Substitutions in a minibinder against an alphaproteobacterial VOC family protein

An arginine projected from a helix of the target, a VOC family protein from Alphaproteobacteria, beside a small nonpolar patch bordered by glutamates and a lysine. A 65-residue minibinder was modelled against this surface. All structures and changes in binding described here came from computation on predicted complexes, and none was measured.

Target sequence: MPATGLNHLSIPTSNLEKSVAFYREYFQMEPIPTYNFGFRTQYMRCGNQQVHVFELPETETRYQHFAMNVDDFMAVYEKASKAGLLDTTFGNPVNEMPDGSVQMYLRDPGGNLVEVDWPDARTLDQTKIPEWKKLSERHEQVGENLQATLYHTGR

Starting binder sequence: GYTEEQLESAAEVSLKYAGDDESQKTMADLFREDFDFSSENLIETLKIIYKLDDAFADEMRAALQ

Predicted starting complex, target first:
């Protein structure tokens, strides 16, 4: 019997209040009923899935991340850019992908790396995003690389 | 930002509703930091995390006016 989907993600923070406020502000995620695990935790709704934020001592993850679809890519970009949260761990913080989509990377208050995906670069005003680079300009895309895509919504 | 009077009033509300010294400090310190979050976002976030009701939210709004 195969896996049928991702159920939820769990992410650490050293400051639950900051992290919950961040996901409410940047992504309009709202808290939902949460179990008592004996440490501070808040479950948050993300569409039909959940993100679980837990307050336990943790170090910043360098490469591990998750990705969200959003209904307003520019709004998230503008908030993250103004707040200095755009992340360069993979080199460039905003990348146009070979499949015609765009991704950005940012850090949450817990130091977690968050990716935000947008399905169609042509629907964005690239001139408002100085950091925008094509992945193909940094790394050659050939053969199977040109067949890769993500499971986008709203395409 | 908030004036020092607003921050002291917010700290008094935090003390009234927090269950311990650490929680009181955490609540009060959120309003002292230069966050890019609205006061309504912070108030609602605190209400949710600390399992508080609209009485807390109303008192904190008044403190930050």
């Amino acid at each position: 019997m195969p896996a049928t989907g991702l159920n939820h993600l769990s992410i650490p923070t050293s400051n639950l209040e900051k992290s919950v406020a961040f996901y409410r502000e940047y992504f309009q995620m709202e808290p939902i009923p949460t179990y008592n695990f004996g440490f501070r935790t808040q479950y948050m709704r993300c569409g039909n899935q959940q993100v679980h934020v837990f307050e336990l001592p943790e170090t910043e993850t360098r490469y591990q991340h998750f990705a969200m679809n959003v209904d307003d890519f520019m709004a998230v970009y503008e908030k993250a850019s103004k707040a200095g949260l755009l992340d360069t761990t993979f080199g460039n913080p905003v990348n146009e992908m070979p499949d015609g989509s765009v991704q950005m990377y940012l850090r949450d208050p817990g130091g977690n790396l968050v990716e935000v995906d947008w399905p169609d670069a042509r629907t964005l005003d690239q001139t408002k995003i100085p950091e925008w680079k094509k992945l193909s300009e940094r790394h050659e895309q050939v053969g199977e690389n040109l067949q890769a895509t993500l499971y986008h919504t709203g395409r | 930002g908030y004036t020092e009077e607003q921050l002291e009033s917010a700290a008094e509300v935090s003390l009234k509703y927090a269950g311990d010294d650490e929680s009181q400090k955490t609540m009060a310190d959120l309003f002292r930091e230069d966050f890019d979050f609205s006061s309504e976002n912070l108030i609602e976030t605190l209400k949710i995390i600390y399992k508080l009701d609209d009485a807390f939210a109303d008192e904190m709004r008044a403190a930050l006016q």

In the starting model, the binder's second helix met target Glu17, and the following loop lay over target Lys18, Ala21, Phe22, Glu25 and Tyr26. Its third helix ran along the same target helix and reached Pro31 in a neighbouring target loop. Each variant was made from the working design, meaning the best so far, and compared with it.

Assuming the binder acquired p.Asn41Trp + p.Ile49Lys, the complex was predicted to be less stable. In the third helix, binder Asn41 had hydrogen-bonded to target Arg24, Glu25 and the Ala21 backbone, while Ile49 had rested against target Leu16, Glu17 and Val20. The variant could not be placed reliably. Bulk at a polar site or charge on a nonpolar patch may have been responsible, and the starting design was retained.

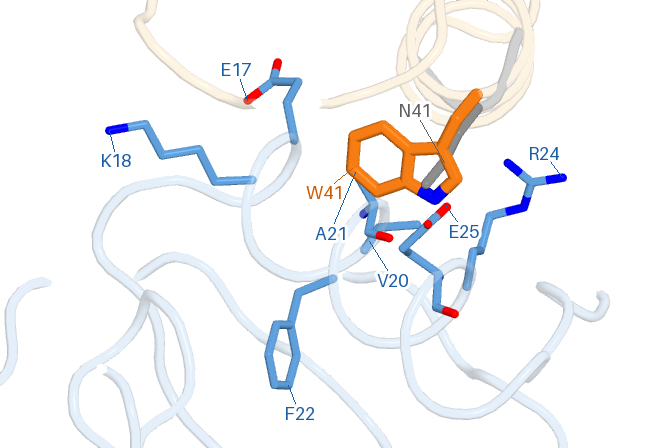
Binder p.Asn41Trp laid onto the earlier pose near target Ala21, Arg24 and Glu25, with the old side chain gray, the new one orange and target residues blue. The close-ups each come from a single predicted structure, whose polar contacts are dashed; the description keeps to bonds found in a majority of the models.

The p.Thr26Arg + p.Ile48Phe variant was predicted to bind more strongly. In the second helix, binder Thr26 had simply touched target Glu17, whereas arginine formed salt bridges with target Glu17 and Glu55, despite lying near the like charge of target Arg40. In the third helix, Phe48 covered target Pro31 as isoleucine had. Binder Tyr50 gained a hydrogen bond to target Arg40, and Thr45 lost its bond to target Arg24. Charge pairing, an aromatic face against proline, or both could explain the gain. This became the working design.

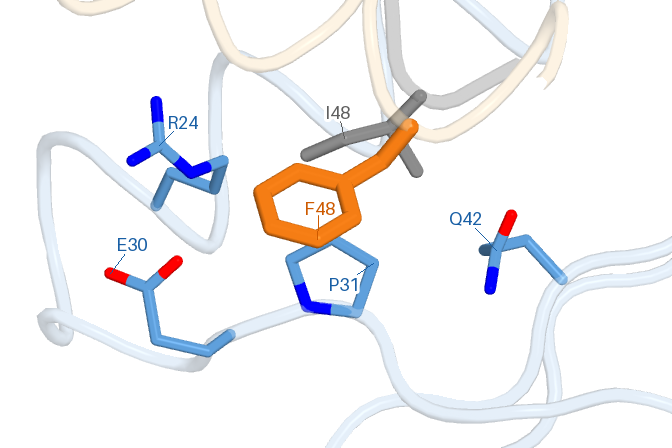
Binder p.Ile48Phe beside target Arg24, Glu30, Pro31 and Gln42.

If tested, p.Phe48Tyr was expected to come out about level with the working design. The ring stayed on target Pro31, and tyrosine added contacts with target Ile32 and Gln42, including a hydrogen bond to the Ile32 backbone. That bond may only have repaid the cost of taking the hydroxyl out of water. Phe48 stayed.

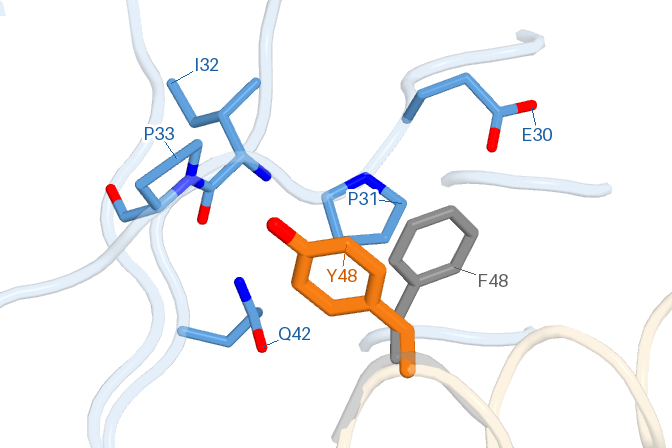
Binder p.Phe48Tyr beside target Pro31, Ile32 and Gln42.

The modelled grip of the p.Leu30Phe + p.Tyr50Thr variant loosened. In the second helix, binder Leu30 had touched target Glu17 and Lys18, but phenylalanine met only Glu17. In the third helix, Tyr50 had hydrogen-bonded to target Glu17 and Arg40, while threonine made no lasting contact, probably for lack of reach. Binder Thr45 regained its bond to target Arg24, which apparently did not compensate. Neither substitution was kept.

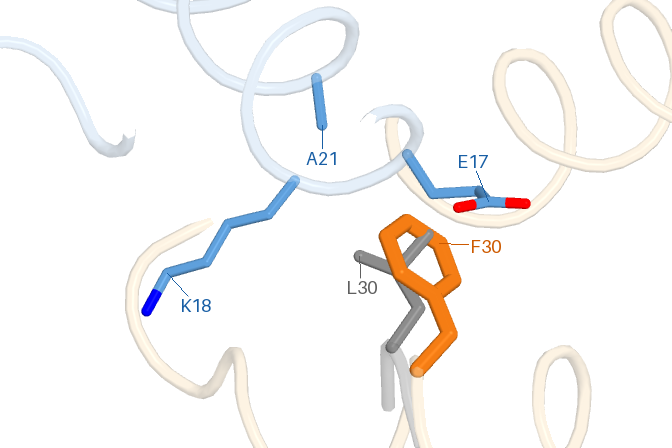
Binder p.Leu30Phe near target Glu17, Lys18 and Ala21.

It seemed that p.Asn41Arg + p.Phe48Asn + p.Tyr50Arg left predicted affinity far lower. No dependable bound arrangement emerged. The substitutions removed the amide bonded to target Ala21, Arg24 and Glu25, along with the rings against target Pro31 and Glu17. With so much of the third helix's binding face altered, no single change could be blamed, and all were dropped.

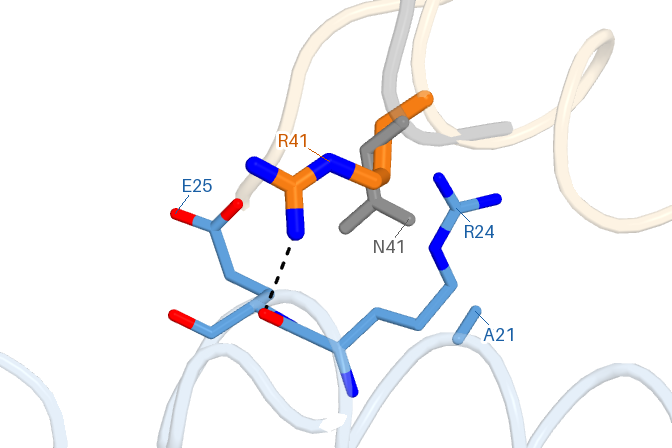
Binder p.Asn41Arg near target Ala21, Arg24 and Glu25.

After p.Asn41Glu + p.Thr45Ala, computed binding was worse than that of the working design. Binder Glu41 formed a salt bridge with target Arg24 but lacked asparagine's hydrogen bonds. A carboxylate cannot donate such bonds, and this one also lay against acidic target Glu25, which may have offset the new pairing. A helical turn away, Ala45 still met target Val20 and Ala21, though with a smaller side chain. Binder Asp36 also lost its salt bridge to target Lys82. The pair was set aside.

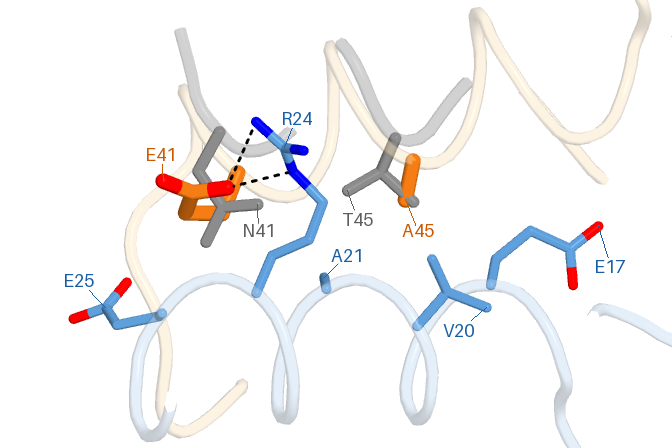
Binder p.Asn41Glu + p.Thr45Ala facing target Val20, Ala21, Arg24 and Glu25.

With p.Asn41Glu + p.Ile49Glu in the binder, the complex was predicted to be far less stable. Its geometry was too uncertain to read contacts from. Besides removing the Asn41 amide, the variant put an acid where Ile49 had met target Leu16, Val20 and Glu17. A charge between nonpolar groups and another acid was plausibly costly, and the working design stood.

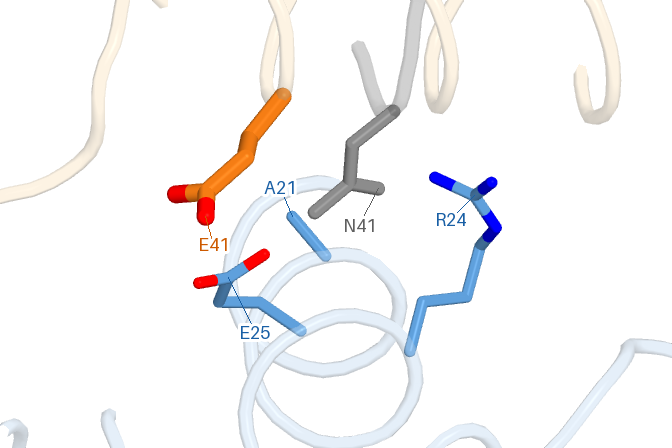
Binder p.Asn41Glu near target Ala21, Arg24 and Glu25.

The p.Glu33Asp variant was predicted to bind about as strongly as the working design. In the binder's loop, Glu33 had formed a salt bridge with target Lys18, which the shorter aspartate only grazed. Meanwhile binder Phe35 gained contacts with target Phe22, Leu85 and Pro109. Either the bridge mattered little or those contacts made up for it. Glu33 was retained.

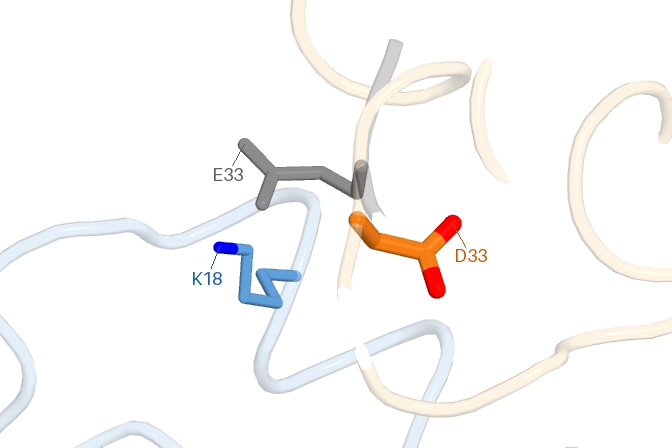
Binder p.Glu33Asp beside target Lys18.

In a test, p.Glu44Pro was expected to come out behind the working design. Binder Glu44 had scarcely reached target Arg24, and proline settled against it. However, binder Asp36 lost its salt bridge to target Lys82, and Phe37 left target Tyr26. Proline lacks a backbone amide hydrogen, so it may have distorted the third helix and shifted the preceding loop. It was not kept.

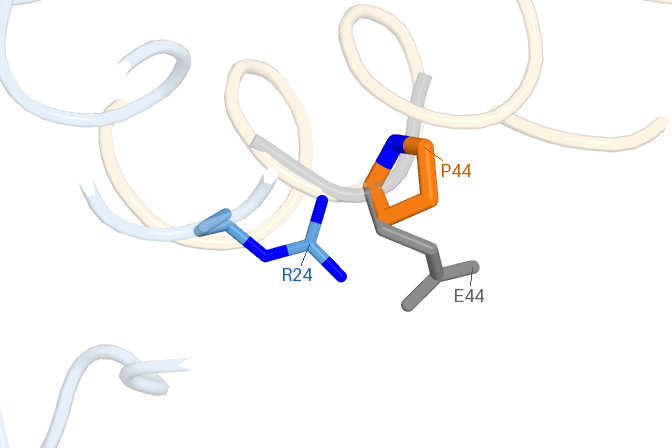
Binder p.Glu44Pro beside target Arg24.

The predicted grip of the p.Phe35Leu + p.Ile49Met variant tightened. Phe35, in the loop, had made no consistent target contact in the working design, whereas leucine leaned on target Lys18. Binder Met49 covered target Leu16, Glu17 and Val20, as isoleucine had. Binder Thr45 recovered its hydrogen bond to target Arg24, although Arg26 lost its salt bridges and Tyr50 its bond to target Arg40. A better nonpolar fit at either substituted position may have outweighed those losses. Both substitutions were carried forward.

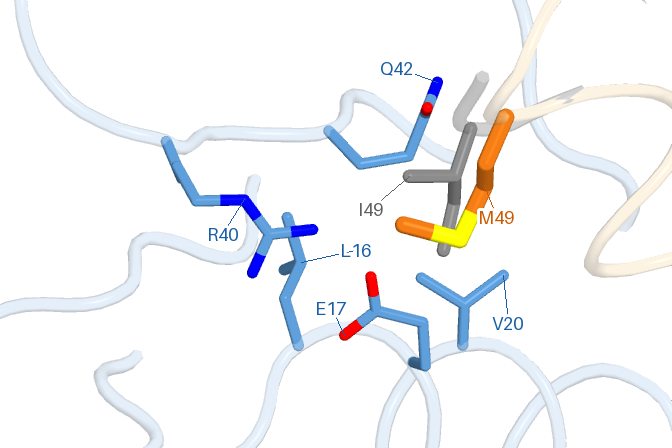
Binder p.Ile49Met near target Leu16, Glu17, Val20 and Arg40.

By itself, p.Asn41Arg appeared to leave computed affinity far lower. Asparagine had hydrogen-bonded to target Ala21, Arg24 and Glu25, and with arginine the binder found no trustworthy placement. Here the loss could be assigned to position 41. A long, positive side chain probably could not reproduce the short amide's geometry, and it may have been repelled by target Arg24. Asn41 stayed.

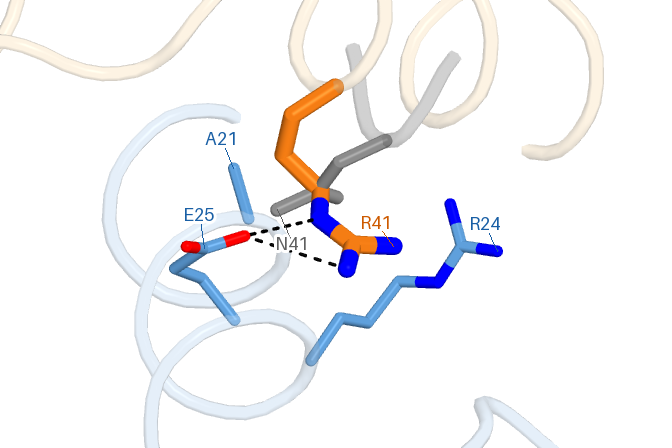
Binder p.Asn41Arg facing target Ala21, Arg24 and Glu25.

After p.Phe37Leu, predicted binding was better than that of the working design. Leucine touched the same target residues as phenylalanine, namely Ala21, Phe22, Glu25 and Tyr26, so its own contacts did not explain the gain. The smaller side chain may have let the loop settle, since binder Leu35 reached target Leu85 and the Ser38 backbone bonded to target Glu25. Binder Arg26 regained its salt bridge to target Glu55, while Glu33 lost its bridge to target Lys18. Leu37 joined the working design.

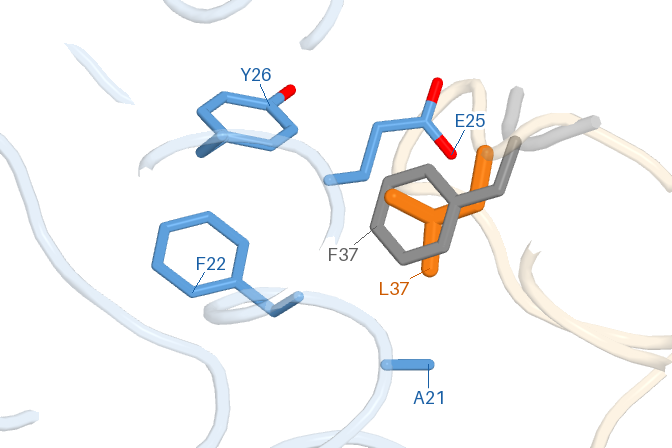
Binder p.Phe37Leu among target Ala21, Phe22, Glu25 and Tyr26.

Assuming the binder took on p.Leu30Val + p.Leu42Phe, the modelled complex was far less stable. Binder Val30 kept leucine's contacts with target Glu17 and Lys18, and Phe42, in the third helix, lay against target Ala21, which leucine had only brushed. These contacts did not account for the loss. Valine's weaker preference for helices or crowding by the new ring might have contributed. Both were discarded.

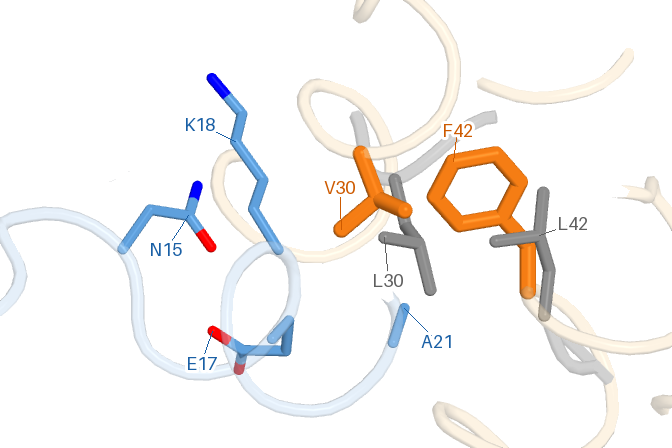
Binder p.Leu30Val + p.Leu42Phe near target Asn15, Glu17, Lys18 and Ala21.

The p.Leu30Tyr + p.Glu33Arg + p.Leu35Ile variant was predicted to bind far less strongly. Binder Tyr30 added a contact with target Ala21, and Arg33 lay against the similarly charged target Lys18, which Glu33 had hardly reached. Binder Leu35 had touched target Lys18, Phe22, Leu85 and Pro109, with a backbone hydrogen bond to target Tyr26. Isoleucine kept only Lys18 and Pro109. Poorer seating of the loop, repulsion and bulk at position 30 were all possible causes, and the working design was unchanged.

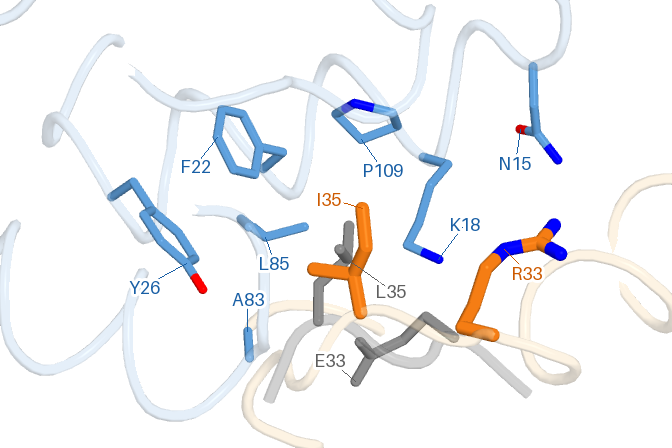
Binder p.Glu33Arg + p.Leu35Ile near target Lys18, Phe22, Tyr26, Leu85 and Pro109.

If tested, p.Ser38Lys + p.Leu42Asn + p.Thr45Val was expected to come out ahead of the working design. In the loop, binder Lys38 kept the backbone bond to target Glu25 and now also lay against that acidic residue. Asn42, like leucine, only skimmed target Ala21. Val45 stayed on target Val20 and Ala21 and exchanged threonine's hydrogen bond to target Arg24 for nonpolar contact. Binder Asp36 gained a salt bridge to target Lys79. Valine plausibly suited the nonpolar patch and lysine the nearby acid, but their effects were not separated. All three substitutions were adopted.

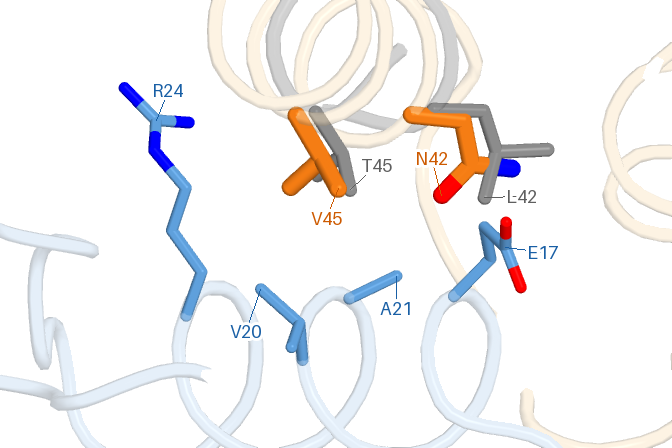
Binder p.Leu42Asn + p.Thr45Val facing target Glu17, Val20, Ala21 and Arg24.

The computed grip of the p.Asp36Lys + p.Val45Ala variant loosened greatly. In the loop, binder Asp36 had paired with target Lys79 and Lys82, and Val45 had covered target Val20, Ala21 and Arg24. The variant gave no reliable complex. Lysine would probably have been repelled by the target lysines, and alanine would have covered less of the patch. Neither was kept.

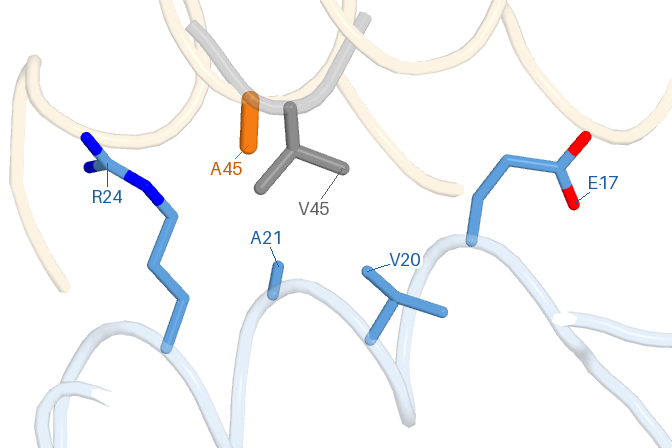
Binder p.Val45Ala laid onto the earlier pose near target Glu17, Val20, Ala21 and Arg24.

The best design overall carried p.Thr26Arg + p.Phe35Leu + p.Phe37Leu + p.Ser38Lys + p.Leu42Asn + p.Thr45Val + p.Ile48Phe + p.Ile49Met. It was predicted to bind far better than the starting design, and its interface was modelled with confidence.

Final binder sequence: GYTEEQLESAAEVSLKYAGDDESQKRMADLFREDLDLKSENNIEVLKFMYKLDDAFADEMRAALQ

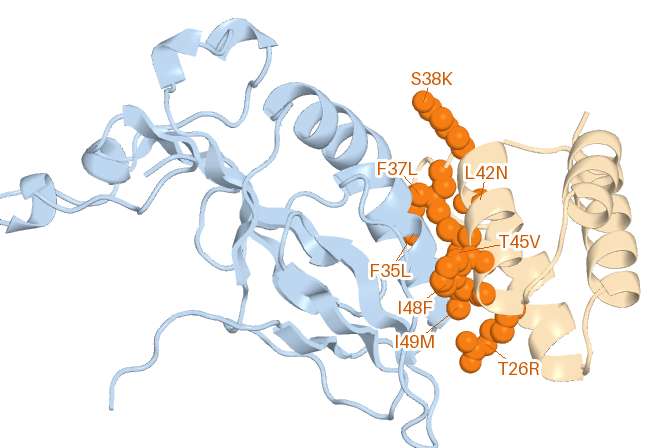
The whole final complex, with the target pale blue, the binder pale orange and the side chains that differ from the start as orange spheres.

Against this target, the predictions favored a third helix with asparagine at binder position 41, hydrogen-bonded to target Ala21, Arg24 and Glu25. Further along, they favored nonpolar Val45 and Met49 over the patch around target Val20, either phenylalanine or tyrosine at 48 against target Pro31, and Tyr50 reaching target Glu17. The preferred loop had leucines at 35 and 37, Asp36 facing target Lys79 and Lys82, and Lys38 beside target Glu25. The preferred second helix kept Leu30 and offered Arg26 to target Glu17 and Glu55. Of these preferences, only those at 37, 41 and 48 were examined by single substitutions.

The predictions disfavored every variant that replaced binder Asn41, as well as proline at 44. On the less direct evidence of combined substitutions, they also argued against a charge at 49, lysine at 36, alanine at 45, and the replacement of Leu30 or Tyr50.